The binder covers a largely aromatic and aliphatic surface of C14C4.04, an uncharacterized Schizosaccharomyces pombe protein, formed by helices and neighboring loops. All structures and binding effects described here are computed, not measured.

Target: MSMPIVREVNSDGSMLQPFSNPLWVPTPVGRSGRKHRTLKMCIVLPDTGYDVTQVCDPWQFFVKEGFMVNFATLTGIVAQADQRLLSGVKSWFIGATYKTKDIYERMSTTKEFLSPSNMSDMSFTFENFDLVYVPGGQDPAVLELVESPRLSSLLADYIPLCARVSGTRVLATMAQGAIAVQRAAPNLEIKSTTTPLYMERASYLFGASNPPAYTYTYIPESKYVPGPKTAHWVYSDEKFFYASGRYSGDVELLCKALRNLVASALH

Starting binder, with three helices: GKAYLARIARQVMDIFSDTKRAFQASVAAAKGASREQYDELELKHREILDDQLADLLGEPDPEFDELVRQ

Predicted structure:
Amino acid sequence: MSMPIVREVNSDGSMLQPFSNPLWVPTPVGRSGRKHRTLKMCIVLPDTGYDVTQVCDPWQFFVKEGFMVNFATLTGIVAQADQRLLSGVKSWFIGATYKTKDIYERMSTTKEFLSPSNMSDMSFTFENFDLVYVPGGQDPAVLELVESPRLSSLLADYIPLCARVSGTRVLATMAQGAIAVQRAAPNLEIKSTTTPLYMERASYLFGASNPPAYTYTYIPESKYVPGPKTAHWVYSDEKFFYASGRYSGDVELLCKALRNLVASALH
Amino acid sequence: GKAYLARIARQVMDIFSDTKRAFQASVAAAKGASREQYDELELKHREILDDQLADLLGEPDPEFDELVRQ
């Protein structure tokens, strides 16, 4: 049996070392006429049903790293979280931790979160963001986002800017967010990981209302990287500055990998 | 059939209950745990839960998949 060739962001510290270079580097004078700029991140959200941990934890991470973090929704409304993950007996096991609920409350009151960009606006584009992140979630409304033709069009314009050979932009997905990338780039050799089947099975057996979606089946077999059984793992694409995580347990590692990818893309 | 899924669901619920009990005991043993200690204990026990669920449900299981597809 031949092993697939994969690129992994491991937990042994090779990707976890603090990046000593600042993320804000001066823009060369001849290129843009600017010598300095703030890095910008866009978190892409469904109008409803977003996974609290997959959104809130990266928001706090990148705000602390000094990024300007903005949000975009399909219709420009303020996104609503998957409420099942915030309260109730089951939220401890499948929902947000106590710490993440704290972050959620702080994020939800920011002007950026309360004034999301409208992806349906024809003037909106991802091209001016240094990092674009599409989280996931088990709410069916997430599929409406990740399968939307508008998001596919926006990502199709952005992905070439992430090419390692020539680009300076970074793309990220978590869980079901990988569907959006694969739909936007059917003819590109770009690989993703997504929600492990055991987690979908566990969520179903614990009494979630939906049967497992089998999310990995939405990704072409040749472009899917399943990852190991271990609790923390992310995948970094070989040709694009694109990293993907599987589920909320990978969020911290994904954020650290993305910080490194942004630094790499700027050099 | 349904008996198979019910047995697996009971195993999942047992894992949840045991892990939650261990978490609660760890918080109690910390005697007024700081906010940071509580957060660390919660994350640690969620990682244990994830590992145990991966061990239980992470292998190929065509019977499970067929029953759910119906």

Residues numbered up to 70 are the binder's, and all higher numbers here are the target's. Each variant is compared with its parent, the best design so far.

## Variant 1

H45→L changes a helix 2 residue that grazes W92. L57→V shortens one that rests against Y198, R201, A202 and L205. The pair is predicted to diminish binding sharply and is dropped. L45 finds no lasting partner, and V57 loses A202 and L205, probably because valine is too short.

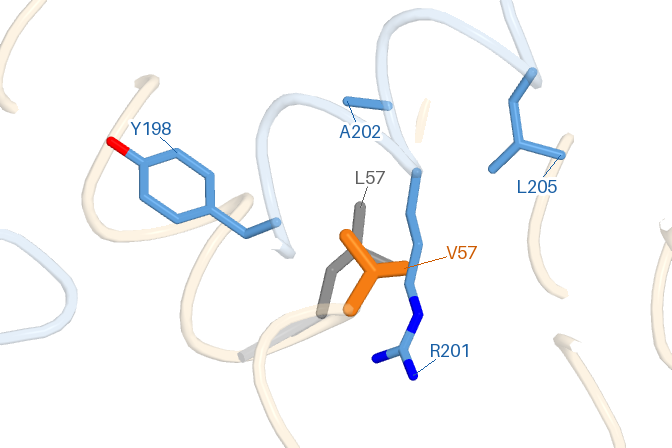
L57→V near Y198, R201, A202 and L205, with the old side chain gray, the new one orange and target residues blue. In every panel, a dashed line is a polar contact in that particular model; the text follows the consensus of the predictions, so the two can differ.

## Variant 2

F16→R replaces a helix 1 ring lying against F93 and F206, while A54→M enlarges a helix 2 contact with Y198 and K229. Predicted binding is essentially unchanged, so the parent stays. Both residues keep their partners, suggesting that position 16 need not be aromatic.

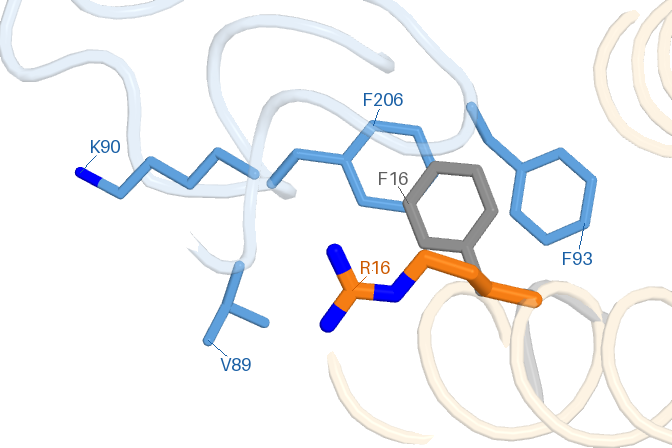
F16→R with target V89, K90, F93 and F206.

## Variant 3

M13→I alters a contact with F206. R46→E replaces an arginine hydrogen-bonded to the backbone of S91, W92, G95 and A96. D65→Q neutralizes a helix 3 residue that salt-bridges R201 and hydrogen-bonds to Y214.

This variant is far inferior by the score and is discarded. The binder shifts: I13 keeps F206, E46 turns to F93 and H232, and Q65 merely touches Y214. Losing both polar anchors is the likely cost.

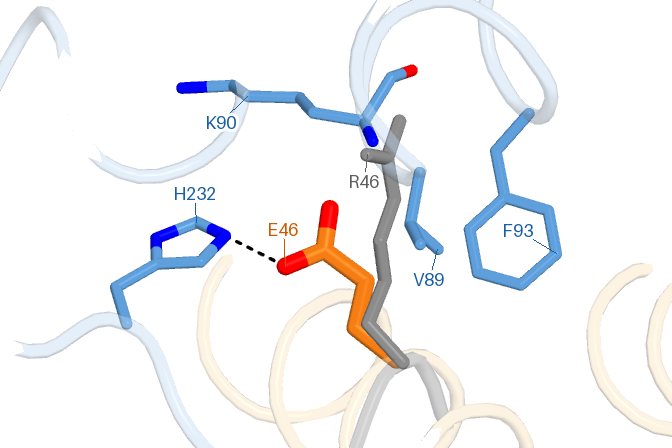
R46→E with target V89, K90, F93 and H232, the old binder overlaid on the new pose.

## Variant 4

F16→Y adds a hydroxyl beside F93 and F206, and L57→R puts a charge into the site between Y198 and L205. Together they are predicted to destabilize the complex greatly, and neither is kept. Y16 retains its contacts, but R57 only brushes Y198. Arginine probably suits this nonpolar site poorly, especially beside the positive R201.

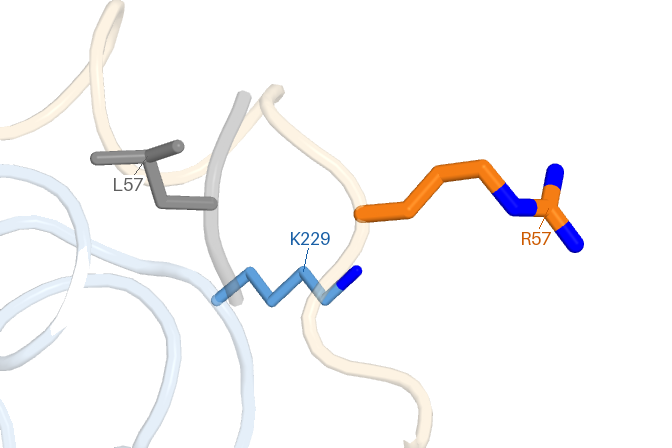
L57→R with target K229, the old binder overlaid on the new pose.

## Variant 5

R46→L removes the group that bonds to the target's loop backbone. L53→V trims a contact with Y198, and F64→Q replaces a ring against R201 and L205. The parent remains far superior by the score. The variant cannot be placed reliably on the target, so its contacts offer no explanation.

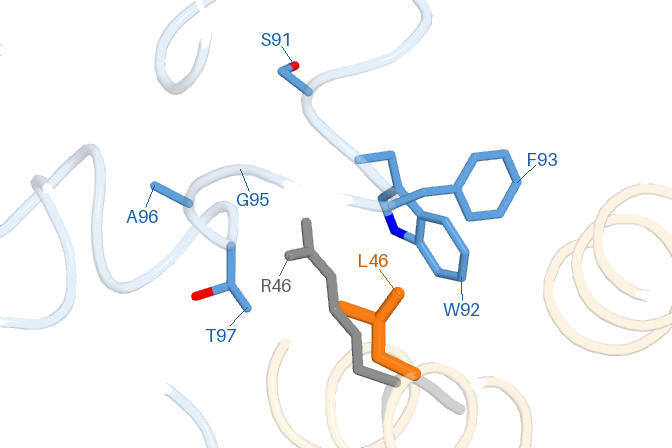
R46→L with target S91, W92, F93, G95, A96 and T97, the variant overlaid on the earlier design's pose.

## Variant 6

D51→E lengthens an acid that skims A231, and D65→E lengthens the partner of R201 and Y214. The score is about level, and the parent stays. E51 makes no persistent contact, while E65 preserves the salt bridge and hydrogen bond. Charge seems to matter more than length at 65.

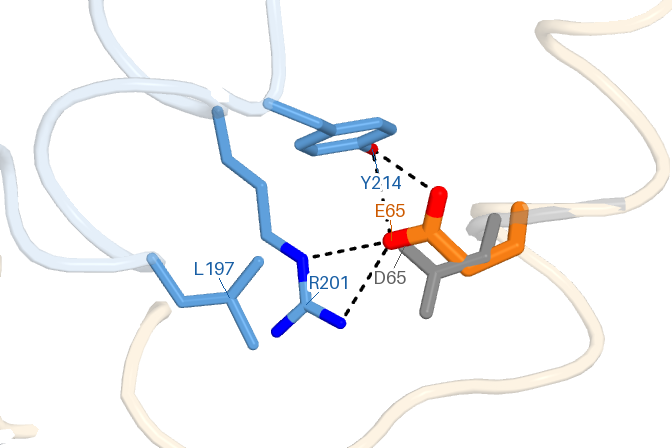
D65→E with target L197, R201 and Y214.

## Variant 7

In helix 1, V12→L extends a residue that scarcely reaches L205, and F16→Q swaps the ring against F93 and F206 for an amide. The pair is predicted to boost binding, making this the new parent.

L12 reaches A202, L205 and F206. Q16 still touches F206 and hydrogen-bonds to S91 and the backbone of W92 and F93. Fuller packing and new polar bonds may both contribute.

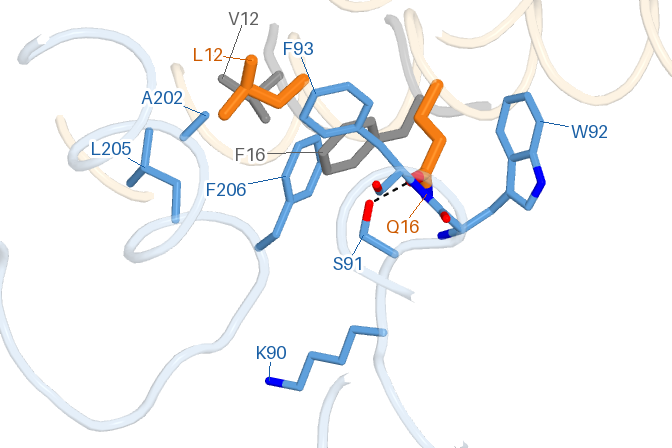
F16→Q and V12→L with target K90, S91, W92, F93, A202, L205 and F206.

## Variant 8

Q16→Y replaces that loop-bonding amide, and E47→M replaces a helix 2 acid hydrogen-bonded to H232. The variant is inferior by the score and is set aside. Y16 lies against F93 and F206, and M47 against H232, but the hydrogen bonds at both positions vanish, which plausibly explains the decline.

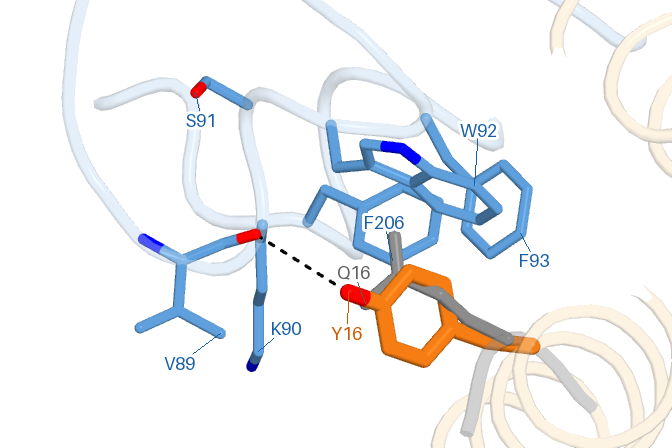
Q16→Y with target V89, K90, S91, W92, F93 and F206.

## Variant 9

A54→T adds a branched side chain beside Y198, while D65→A strips away the acid holding R201 and Y214. These substitutions are predicted to diminish binding heavily, so the parent stands. T54 adds a contact with K229, but A65 has no steady partner. The missing salt bridge and hydrogen bond are the likelier cause.

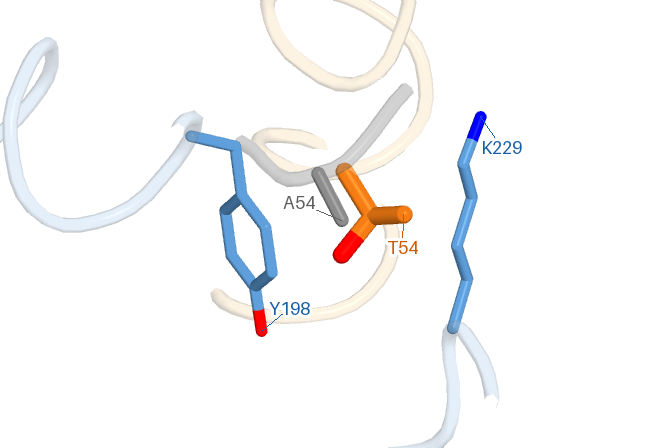
A54→T with target Y198 and K229.

## Variant 10

L57→M puts an unbranched chain against Y198, R201, A202 and L205, and D65→A again removes the link to R201 and Y214. This combination is predicted to destabilize the complex severely and is rejected. M57 loses only L205, whereas A65 disengages. Two large losses sharing D65→A implicate it, though it is never tried alone.

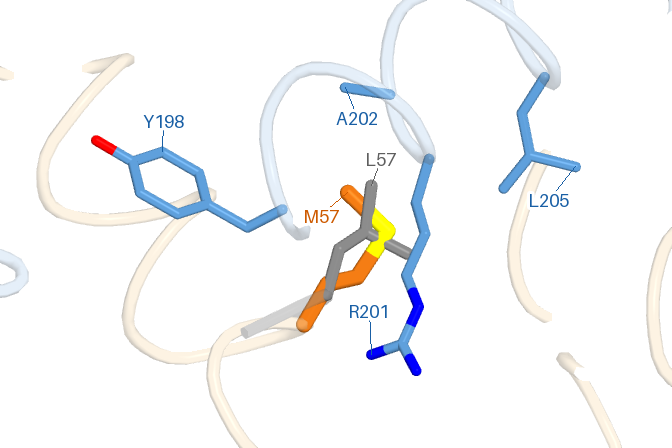
L57→M with target Y198, R201, A202 and L205.

## Variant 11

L49→N makes a helix 2 contact with W92 and F93 polar. E59→D shortens a loop residue that salt-bridges K229. Predicted binding hardly moves, and the parent is retained. D59 keeps the bridge and N49 keeps F93. Q16 loses its bonds to the loop backbone, so these may be dispensable.

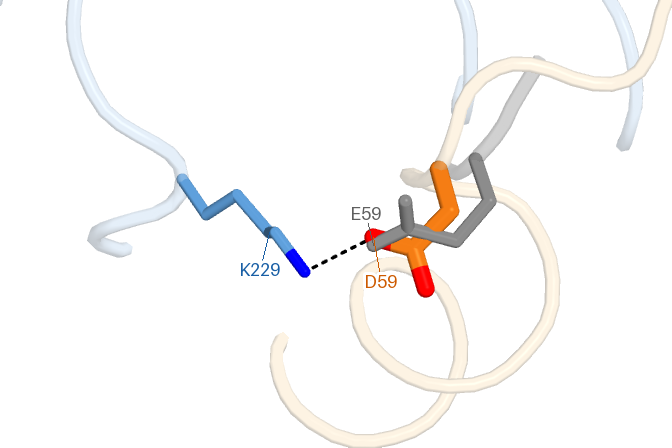
E59→D with target K229.

## Variant 12

L57→Y brings a large ring to the site between Y198 and L205, and D61→N neutralizes a loop residue at the fringe of R201. By the score the variant is inferior, and it goes no further. N61 stays peripheral, while Y57 keeps only its backbone hydrogen bond to R201. The ring is probably too bulky to settle there.

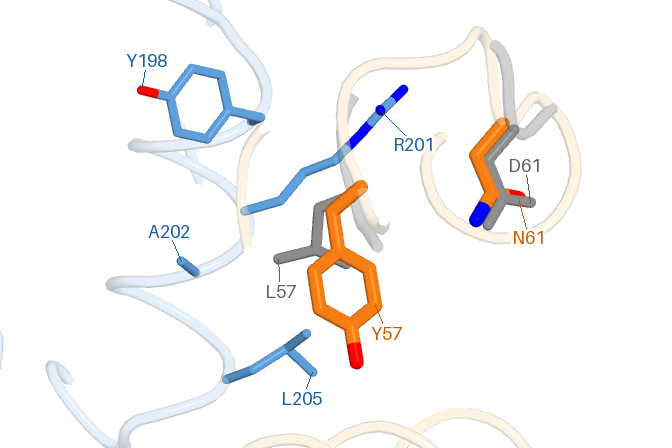
L57→Y and D61→N with target Y198, R201, A202 and L205.

## Variant 13

In helix 2, R35→H replaces a residue that touches Y98 and salt-bridges D102. D50→F replaces an acid beside F93 that hydrogen-bonds to Y198 and Y247. The pair is predicted to stabilize the complex and is carried forward.

H35 keeps Y98, F50 nestles against F93, M199 and Y247, and binder D39 gains a bond to Y98's backbone. Burying a ring in place of a charge may outweigh the lost polar contacts.

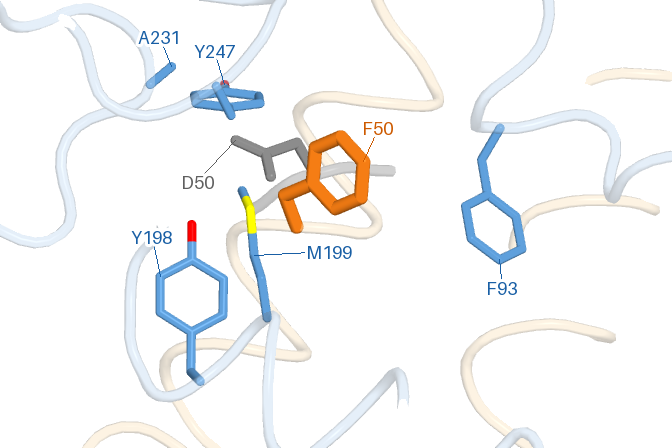
D50→F with target F93, Y198, M199, A231 and Y247.

## Variant 14

T19→V in helix 1 and E42→F in helix 2 make two contacts with W92 nonpolar. V68→A shrinks a helix 3 contact with Y204. The trio is superior by the score and becomes the parent.

V19 meets F93, F42 lies against K90, F93 and T97, and A68 touches Y204 and P212. Binder F23 and H45 also reach F93, so a nonpolar cluster around that ring may explain the gain.

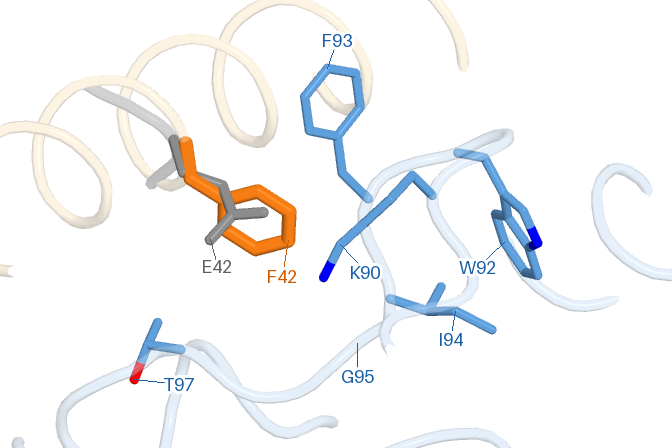
E42→F with target K90, W92, F93, I94, G95 and T97.

## Variant 15

L12→M alters a contact with L205 and F206. In helix 3, A68→P changes the residue against Y204 and P212, and R69→I the one against Y214. The set is predicted to diminish binding and is not kept.

M12 adds A202, but P68 moves to P211, I69 moves to T217, and D65 loses Y214. Proline, lacking a backbone NH, may distort the helix end.

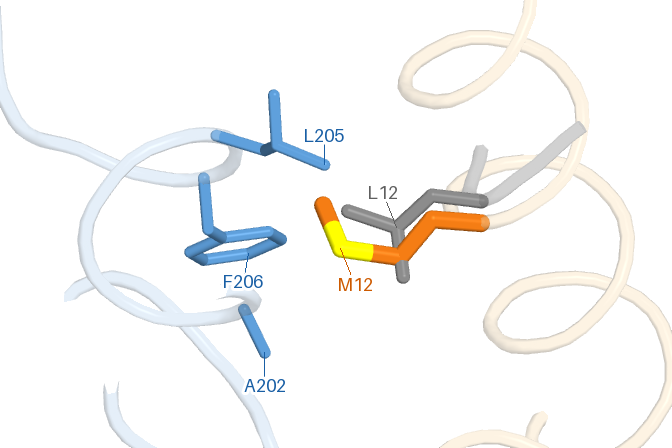
L12→M with target A202, L205 and F206.

## The resulting binder

Variant 14 is the best overall and is far superior to the start by the score, with a confidently predicted interface. It carries V12→L, F16→Q, T19→V, R35→H, E42→F, D50→F and V68→A.

Final binder: GKAYLARIARQLMDIQSDVKRAFQASVAAAKGASHEQYDELFLKHREILFDQLADLLGEPDPEFDELARQ

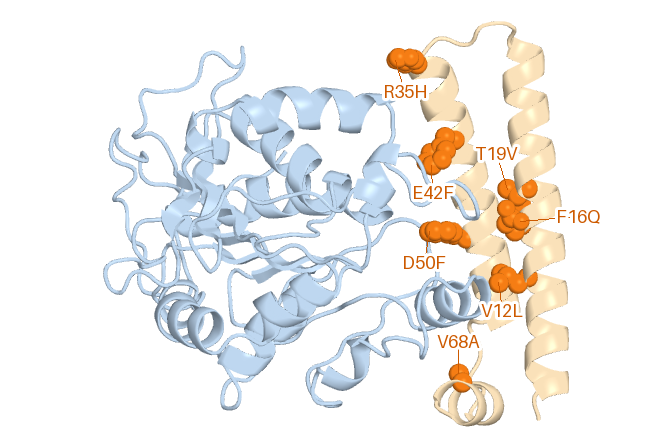
The final complex, target pale blue and binder pale orange, with side chains that differ from the start as orange spheres.

## What the target wants

Since substitutions come in groups, preferences at single positions remain inferences. The predictions favor two anchors: leucine at 57, spanning Y198 to L205, and an acid at 65 for R201 and Y214. They also favor nonpolar cover, with leucine at 12 against L205 and F206, valine at 19 and phenylalanine at 42 around F93, and phenylalanine at 50 against M199 and Y247. Glutamine at 16 and glutamate at 47 supply hydrogen bonds, and either acid serves at 59 for K229.

The predictions argue against shorter, bulkier or charged residues at 57, a neutral residue at 65, and proline at 68. Replacing R46 also looks risky, although it ends up touching only F93.